The target is the PhoP regulatory network protein YrbL from Pasteurella skyensis, or possibly one domain of it: MIYLNNDLFIAQGSRRKCYQHPEDPNICIKIELEDKIRCENRRESRYINKWSDLDLIPISPPIRWIETNLGRGLAFQLIRDYSGEISKGIISYYNQSTINHQVLNNDLNIFKEKILKMPIPVRDLALSNVVYQRLTPNTGRFIIIDGIGKPTFITIKSHTRKKLLESFNNHFPDFT

The starting binder is a nanobody: EVQLVESGGGLVQAGGSLRLSCVASGILTNNNVLAWYRQPPGNERDWVATIYRDDTHYADSVKGRFTVSRDNAKNTLYLQMNSLEPEDTATYYCWDVRRGIWGQGTLVTVSS

The two are predicted to dock like this:
């Protein structure tokens, strides 16, 4: 049983709280909120051990179930920058001038292409579900940390691909 | 599947030098982003150095004293630590940033 306390708390979304693992800095634990439908962890648990190469599938992978003092949680890879800091959401980079915007736009285009090619269905992407993992001071990659694992596996067709790309472009503006 | 094993830690006098190694069980290529971290006793893990291809980056506290390098043929990451200070006392970890994999650590103690 893993003990979670307030010092390990990272963030709360609409359905889950996210905590750092107390002993493994590569792991975060998602605990479903008691007043919500408890199905997100079950849905995503179907993808345990399905990928590990984030250059191919840019999604933080589920790892295993973990028993905690706050209930049963689902462990995910915690995405950290080269500096050891937890990677920041894409939103924080739209106003920063310290990272070359051409580099960020190139990485965003690479990310779009990965999403369109990967075998894992992704629907209704949101900026709040994407972080930028800095691999060096001048390079990085965008990683999805939430909003996957829908029960329906939809093969990407040209129609679905076009709609996904349109949704992506509407919600993920270029860096200026 | 991929494991990282650090070695080369020990006790050293202030002003001394030490070389740490981190051996990966999988194949290392120039696409790997590899880093050293350290955890001083009772403190959080701090970033030390990162190497990606030919690019190296260092925390301000170690610049000019520490050198990170890699030998892909030996699947090994190195940290050369010179002019060691008591504040460098920590458990040192290697980290494969892209795979999110940490080693078990090697203890370095710098005595005054």

Each chain is numbered sequentially, without antibody numbering. The binder's framework residues Y37 and W47 hydrogen-bond to the target's loop backbone around Y82, while CDR1 and CDR2 rest against target L135 to P137. CDR3 reaches the target's R80 to Y82 loop, strand residues Q133 and R141, and helix residue D55. All structures and outcomes here are computed, and none has been confirmed by experiment. Changes always name binder residues.

Is binding predicted to be tighter or looser after R98Q? Much tighter. In CDR3, R98 forms a salt bridge with target D55 but also lies close to the positive R141. Neutral glutamine gives up the bridge, keeps the packing and backbone hydrogen bond with R141, and adds a backbone bond to target Q77. Relief from charge repulsion probably outweighs the lost bridge. This variant becomes the current lead.

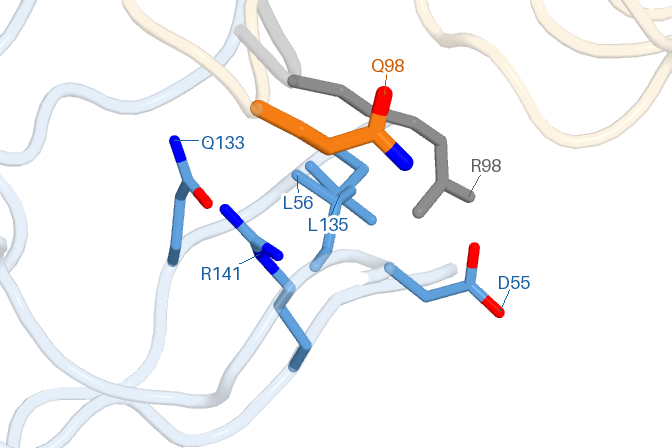
R98Q near target D55, L135 and R141, with the old side chain gray, the new one orange and target residues blue. Here and below, any dashes link polar atoms that lie close in one sampled model; the text goes by what most predictions agree on, which may be fewer bonds.

Should T50F/H57V/G100L bind worse than the current lead? Yes, far worse in the prediction, which finds no reliable placement for the binder. In the lead, CDR2's T50 grazes target Y82 and L135, H57 rests on T136 and P137, and CDR3's G100 bonds through its backbone to N26. No single change can be blamed, and all are dropped.

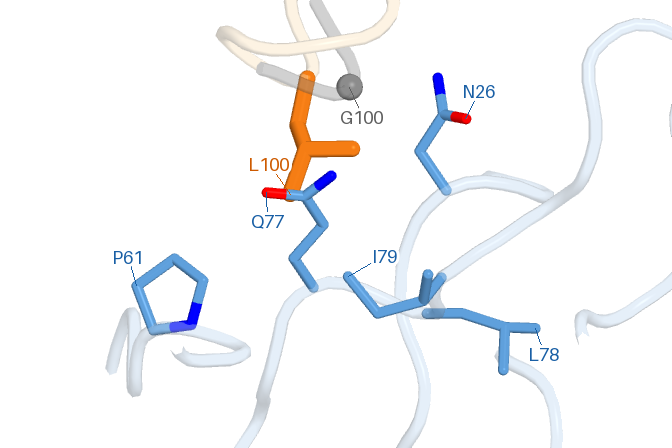
G100L laid onto the earlier design's pose, near target N26, P61, Q77 and I79.

Is V97I expected to enhance or reduce affinity? To reduce it greatly. CDR3's V97 sits against target Y82 and makes a backbone hydrogen bond to Q133. Isoleucine adds only one carbon, yet no dependable complex emerges. The contacts do not explain this, and the lead stands.

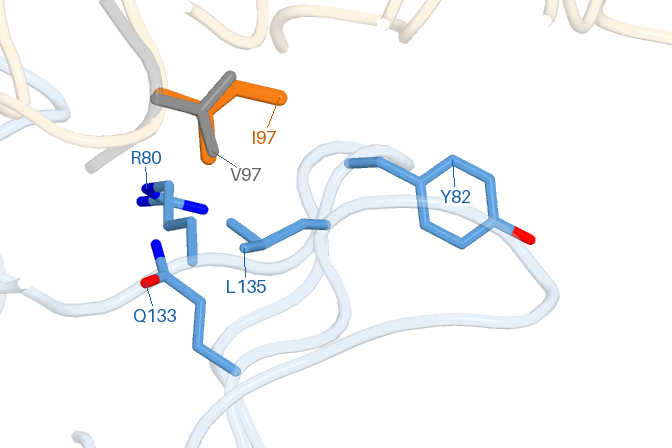
V97I near target R80, Y82, Q133 and L135.

Would G100P hurt the binder's modelled grip? Yes, severely, leaving its position uncertain. Proline restricts the backbone and lacks an amide hydrogen, so it may disturb the CDR3 conformation that lets G100 bond to target N26. The change is discarded.

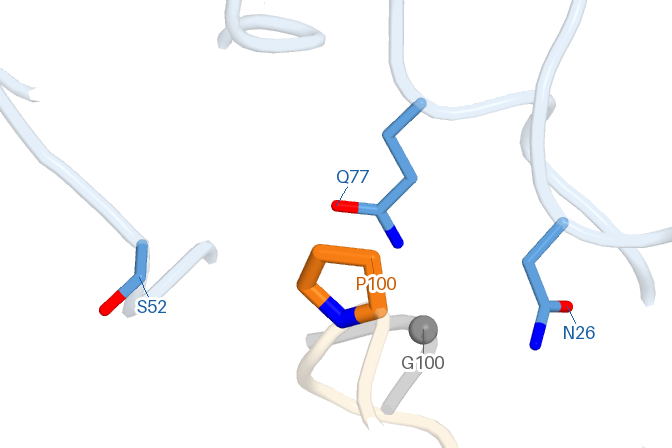
G100P near target N26, S52 and Q77.

Does H57F/Q98Y/I101S make predicted binding tighter or looser? Much looser, again without a trustworthy structure. These changes replace H57 on target T136 and P137, Q98 beside R141, and CDR3's I101, which only brushes N26. Their effects cannot be separated, and none is kept.

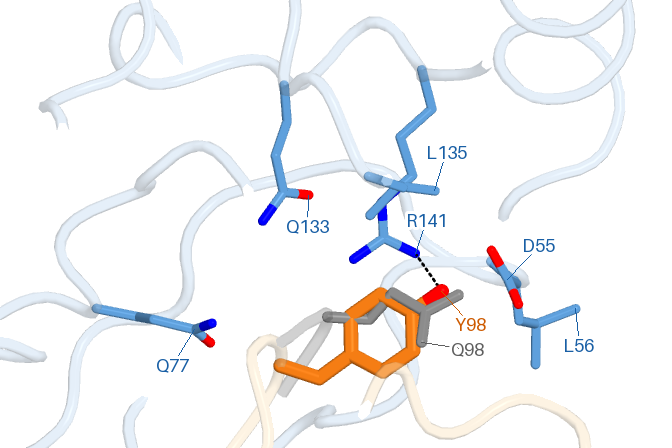
Q98Y near target D55, Q77, L135 and R141.

Should we expect V33A to bind worse than the current lead? No, far better. This CDR1 position touches target L135 with either side chain, but with alanine the binder's Y52 and V97 also settle against that leucine. The smaller residue seems to make room for its neighbors, at the price of framework packing on target P25, N26 and G84. The lead now carries V33A/R98Q.

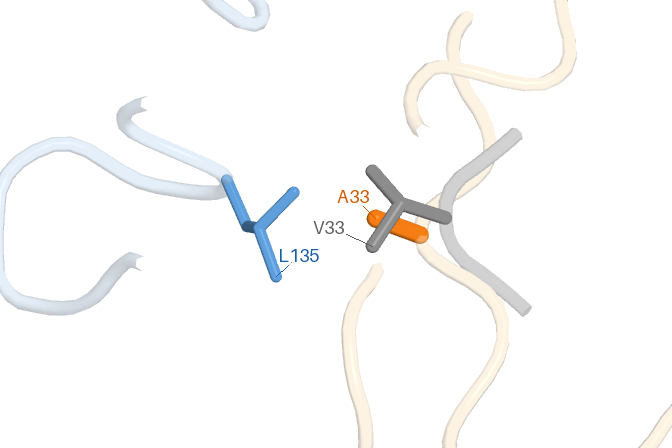
V33A beside target L135.

Is Q98I expected to raise or lower affinity? Neither. Isoleucine still lies against target L135 and R141 and keeps the backbone bond to Q77, although the one to R141 goes, along with some packing on Y82 and S83. Glutamine's polar tip therefore appears dispensable. With nothing gained, Q98 stays.

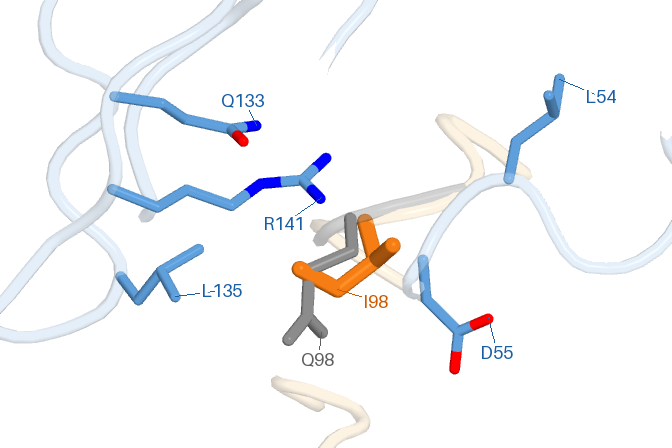
Q98I near target D55, L135 and R141.

Would R99F loosen the computed hold on the target? Yes, greatly. CDR3's R99 only skims target D53, L54 and Q77, and phenylalanine merely skims Q77. Elsewhere, binder Y37 gains packing on S83 while T50 loses it on Y82. Removing a positive charge near acidic residues may matter, but such light contacts hardly explain so large a drop. R99 remains.

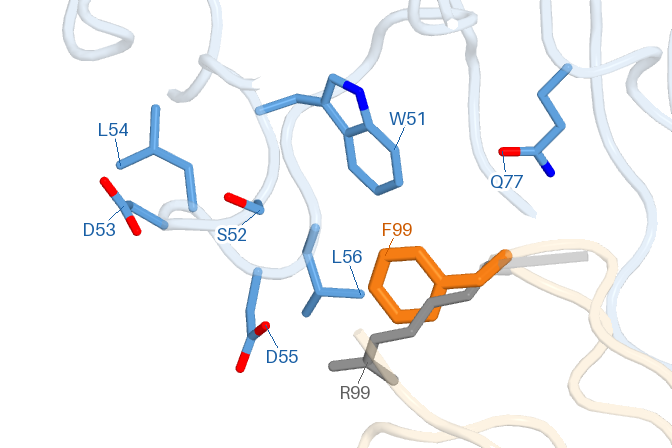
R99F near target D53, L54, D55 and Q77.

Tighter or looser in the model after R99N? Much looser. Asparagine makes only glancing contact with target S52 and Q77. Binder W102 regains P25, but T50 comes away from Y82, and V97 and Q98 from L135. The cost may lie in how the rest of CDR3 sits, and the lead is unchanged.

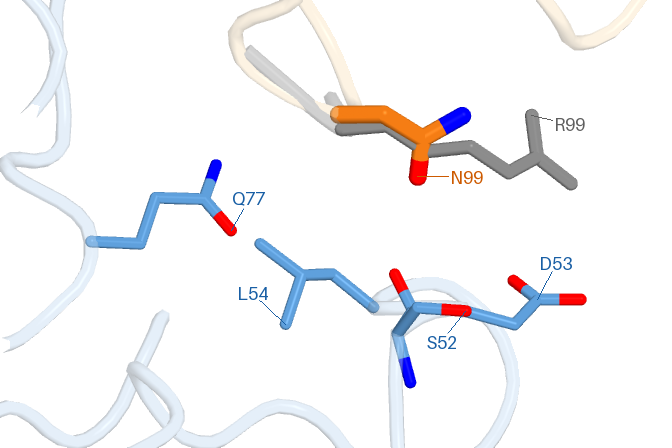
R99N near target S52, D53, L54 and Q77.

Should the reversal Q98R bind worse than the current lead? Yes, it is predicted to be worse. Arginine recovers the salt bridge with target D55 and keeps the backbone bonds, but it approaches the positive K114 and R141, and some packing on Y82 and S83 disappears. This supports the inference from the first round that repulsion outweighs the bridge. Glutamine is retained.

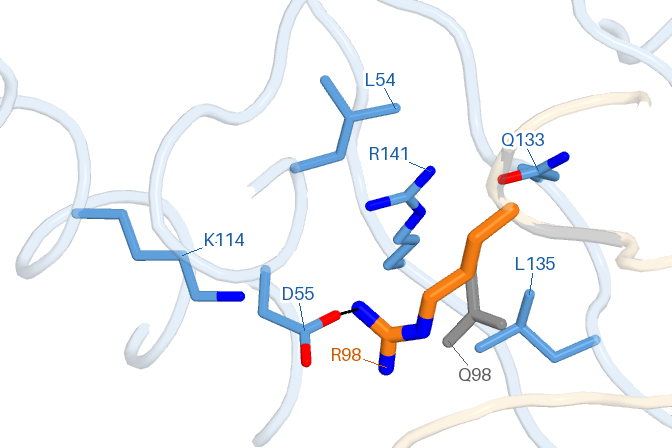
Q98R near target D55, K114, L135 and R141.

Is N32D/Y52V/Q98D expected to enhance or reduce affinity? To reduce it sharply, with no convincing bound arrangement. CDR1's N32 has no lasting target contact, whereas CDR2's Y52 covers target L135, T136 and T139. Valine offers much less surface, and an aspartate at 98 could be repelled by D55 even as R141 attracts it. Neither explanation is tested alone, and the set is dropped.

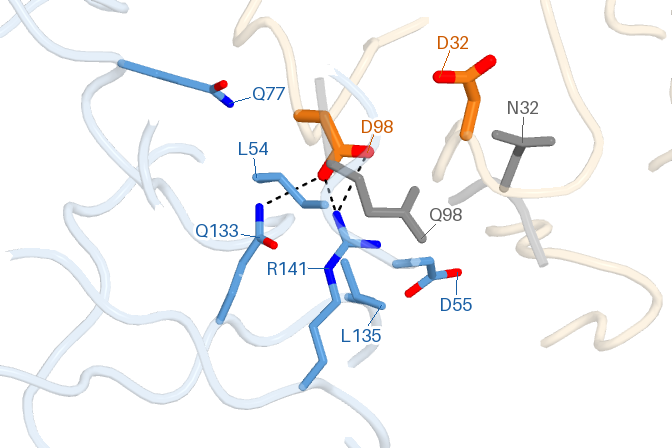
Q98D and N32D, with target D55, Q77, L135 and R141.

Would T50N/V97I/G100Y hurt the predicted grip? No, it would improve it. N50 keeps threonine's packing on target Y82 and adds a hydrogen bond to the L135 backbone. I97 makes the same contacts as valine. Y100 trades glycine's bond to N26 for packing on P61, Q77 and I79, plus hydrogen bonds to R141 and the I59 backbone. Binder W102 now touches N26, while the bonds from Y37 to S83 and from Q98 to Q77 go.

Tyrosine's ring and hydroxyl plausibly suit this partly greasy, partly polar patch, but the credit belongs to the set. V97I fared very poorly alone in an earlier lead, so its surroundings seem to matter. All three changes join the current lead.

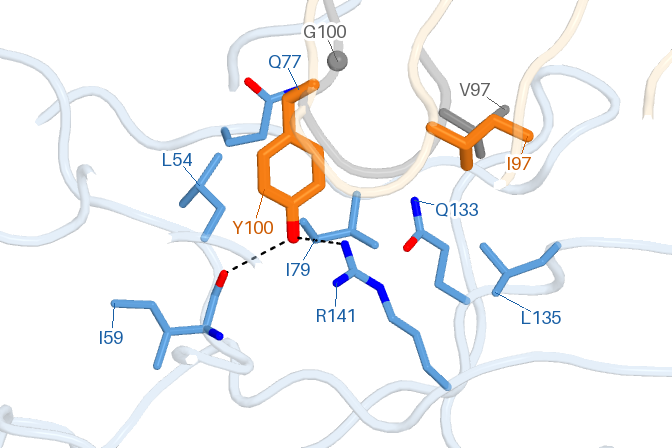
V97I and G100Y near target I59, Q77, I79, L135 and R141.

Is modelled binding tighter or looser after I97F/Q98W/Y100F? Much looser. F100 keeps the ring's packing but, lacking a hydroxyl, loses the bonds to target I59 and R141. F97's backbone bond moves from Q133 to R141, and W98 leaves L135 to lie against D55, L56 and R141. Binder Y37, W47 and N50 also lose contacts along target Y82 to G84. Lost hydrogen bonds and added bulk may both contribute, and the lead holds.

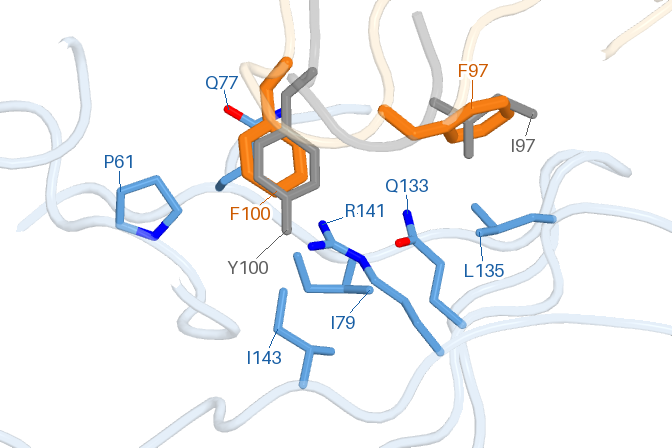
Y100F and I97F near target P61, I79, Q133, L135 and R141.

Should R99S bind worse than the current lead? No, about the same by prediction. In this lead R99 forms a salt bridge with target D55, while serine only grazes L54, so the bridge apparently adds little. The much poorer phenylalanine and asparagine variants came from a different lead, so either the side chain or its context could explain the contrast. R99 stays.

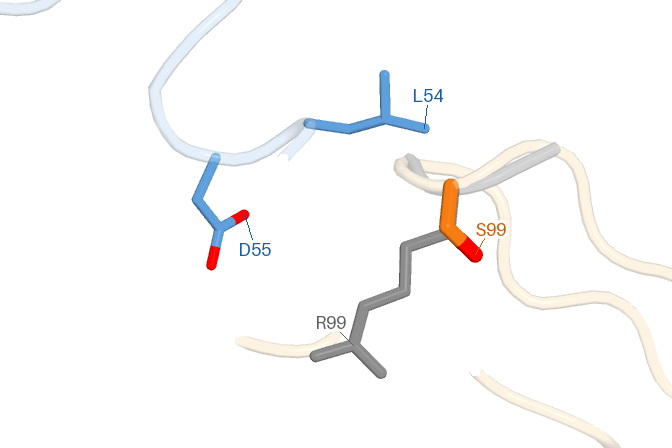
R99S near target L54 and D55.

Is Y52R expected to raise or lower affinity? To lower it. Arginine still reaches target L135 and T136 but loses T139, and binder H57 slips off T136. A broad aromatic ring probably covers this uncharged surface better than a flexible, charged chain. Tyrosine is kept.

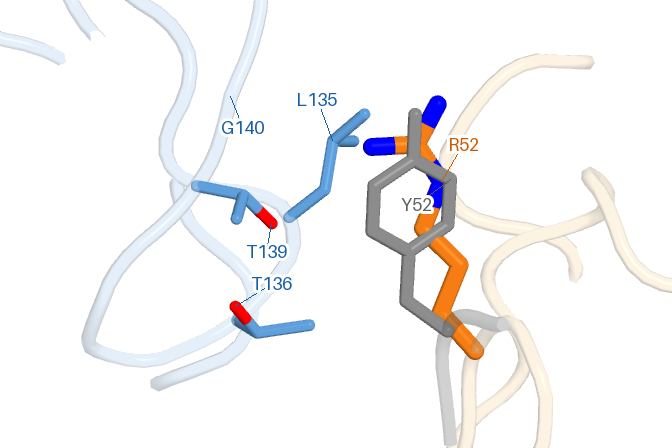
Y52R near target L135, T136 and T139.

The best design overall carries V33A/T50N/V97I/R98Q/G100Y, has a confidently modelled interface, and is predicted to bind far better than the start: EVQLVESGGGLVQAGGSLRLSCVASGILTNNNALAWYRQPPGNERDWVANIYRDDTHYADSVKGRFTVSRDNAKNTLYLQMNSLEPEDTATYYCWDIQRYIWGQGTLVTVSS

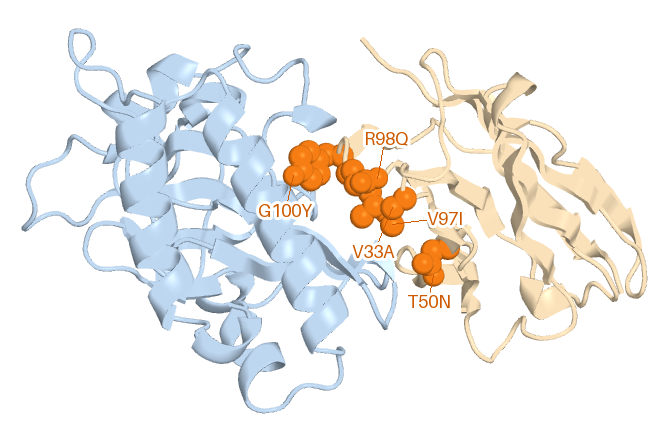
The final complex, with the target pale blue, the binder pale orange and the changed side chains as orange spheres.

The predictions favor a binder that surrounds target L135, with a small alanine at 33, aromatic Y52 and an uncharged residue such as glutamine or isoleucine at 98. Binder Y37, W47 and W95 hold the target's R80 to G84 loop and H57 rests on T136 and P137, though none was changed alone. N50, I97 and Y100 are favored as a set, with asparagine bonding to the L135 backbone and tyrosine both packing on P61 and I79 and bonding to I59 and R141.

The predictions argue against arginine at 98 or 52, proline at 100, phenylalanine or asparagine at 99, and I97F/Q98W/Y100F together. On this target, they reward close packing and hydrogen bonds more than salt bridges to D55.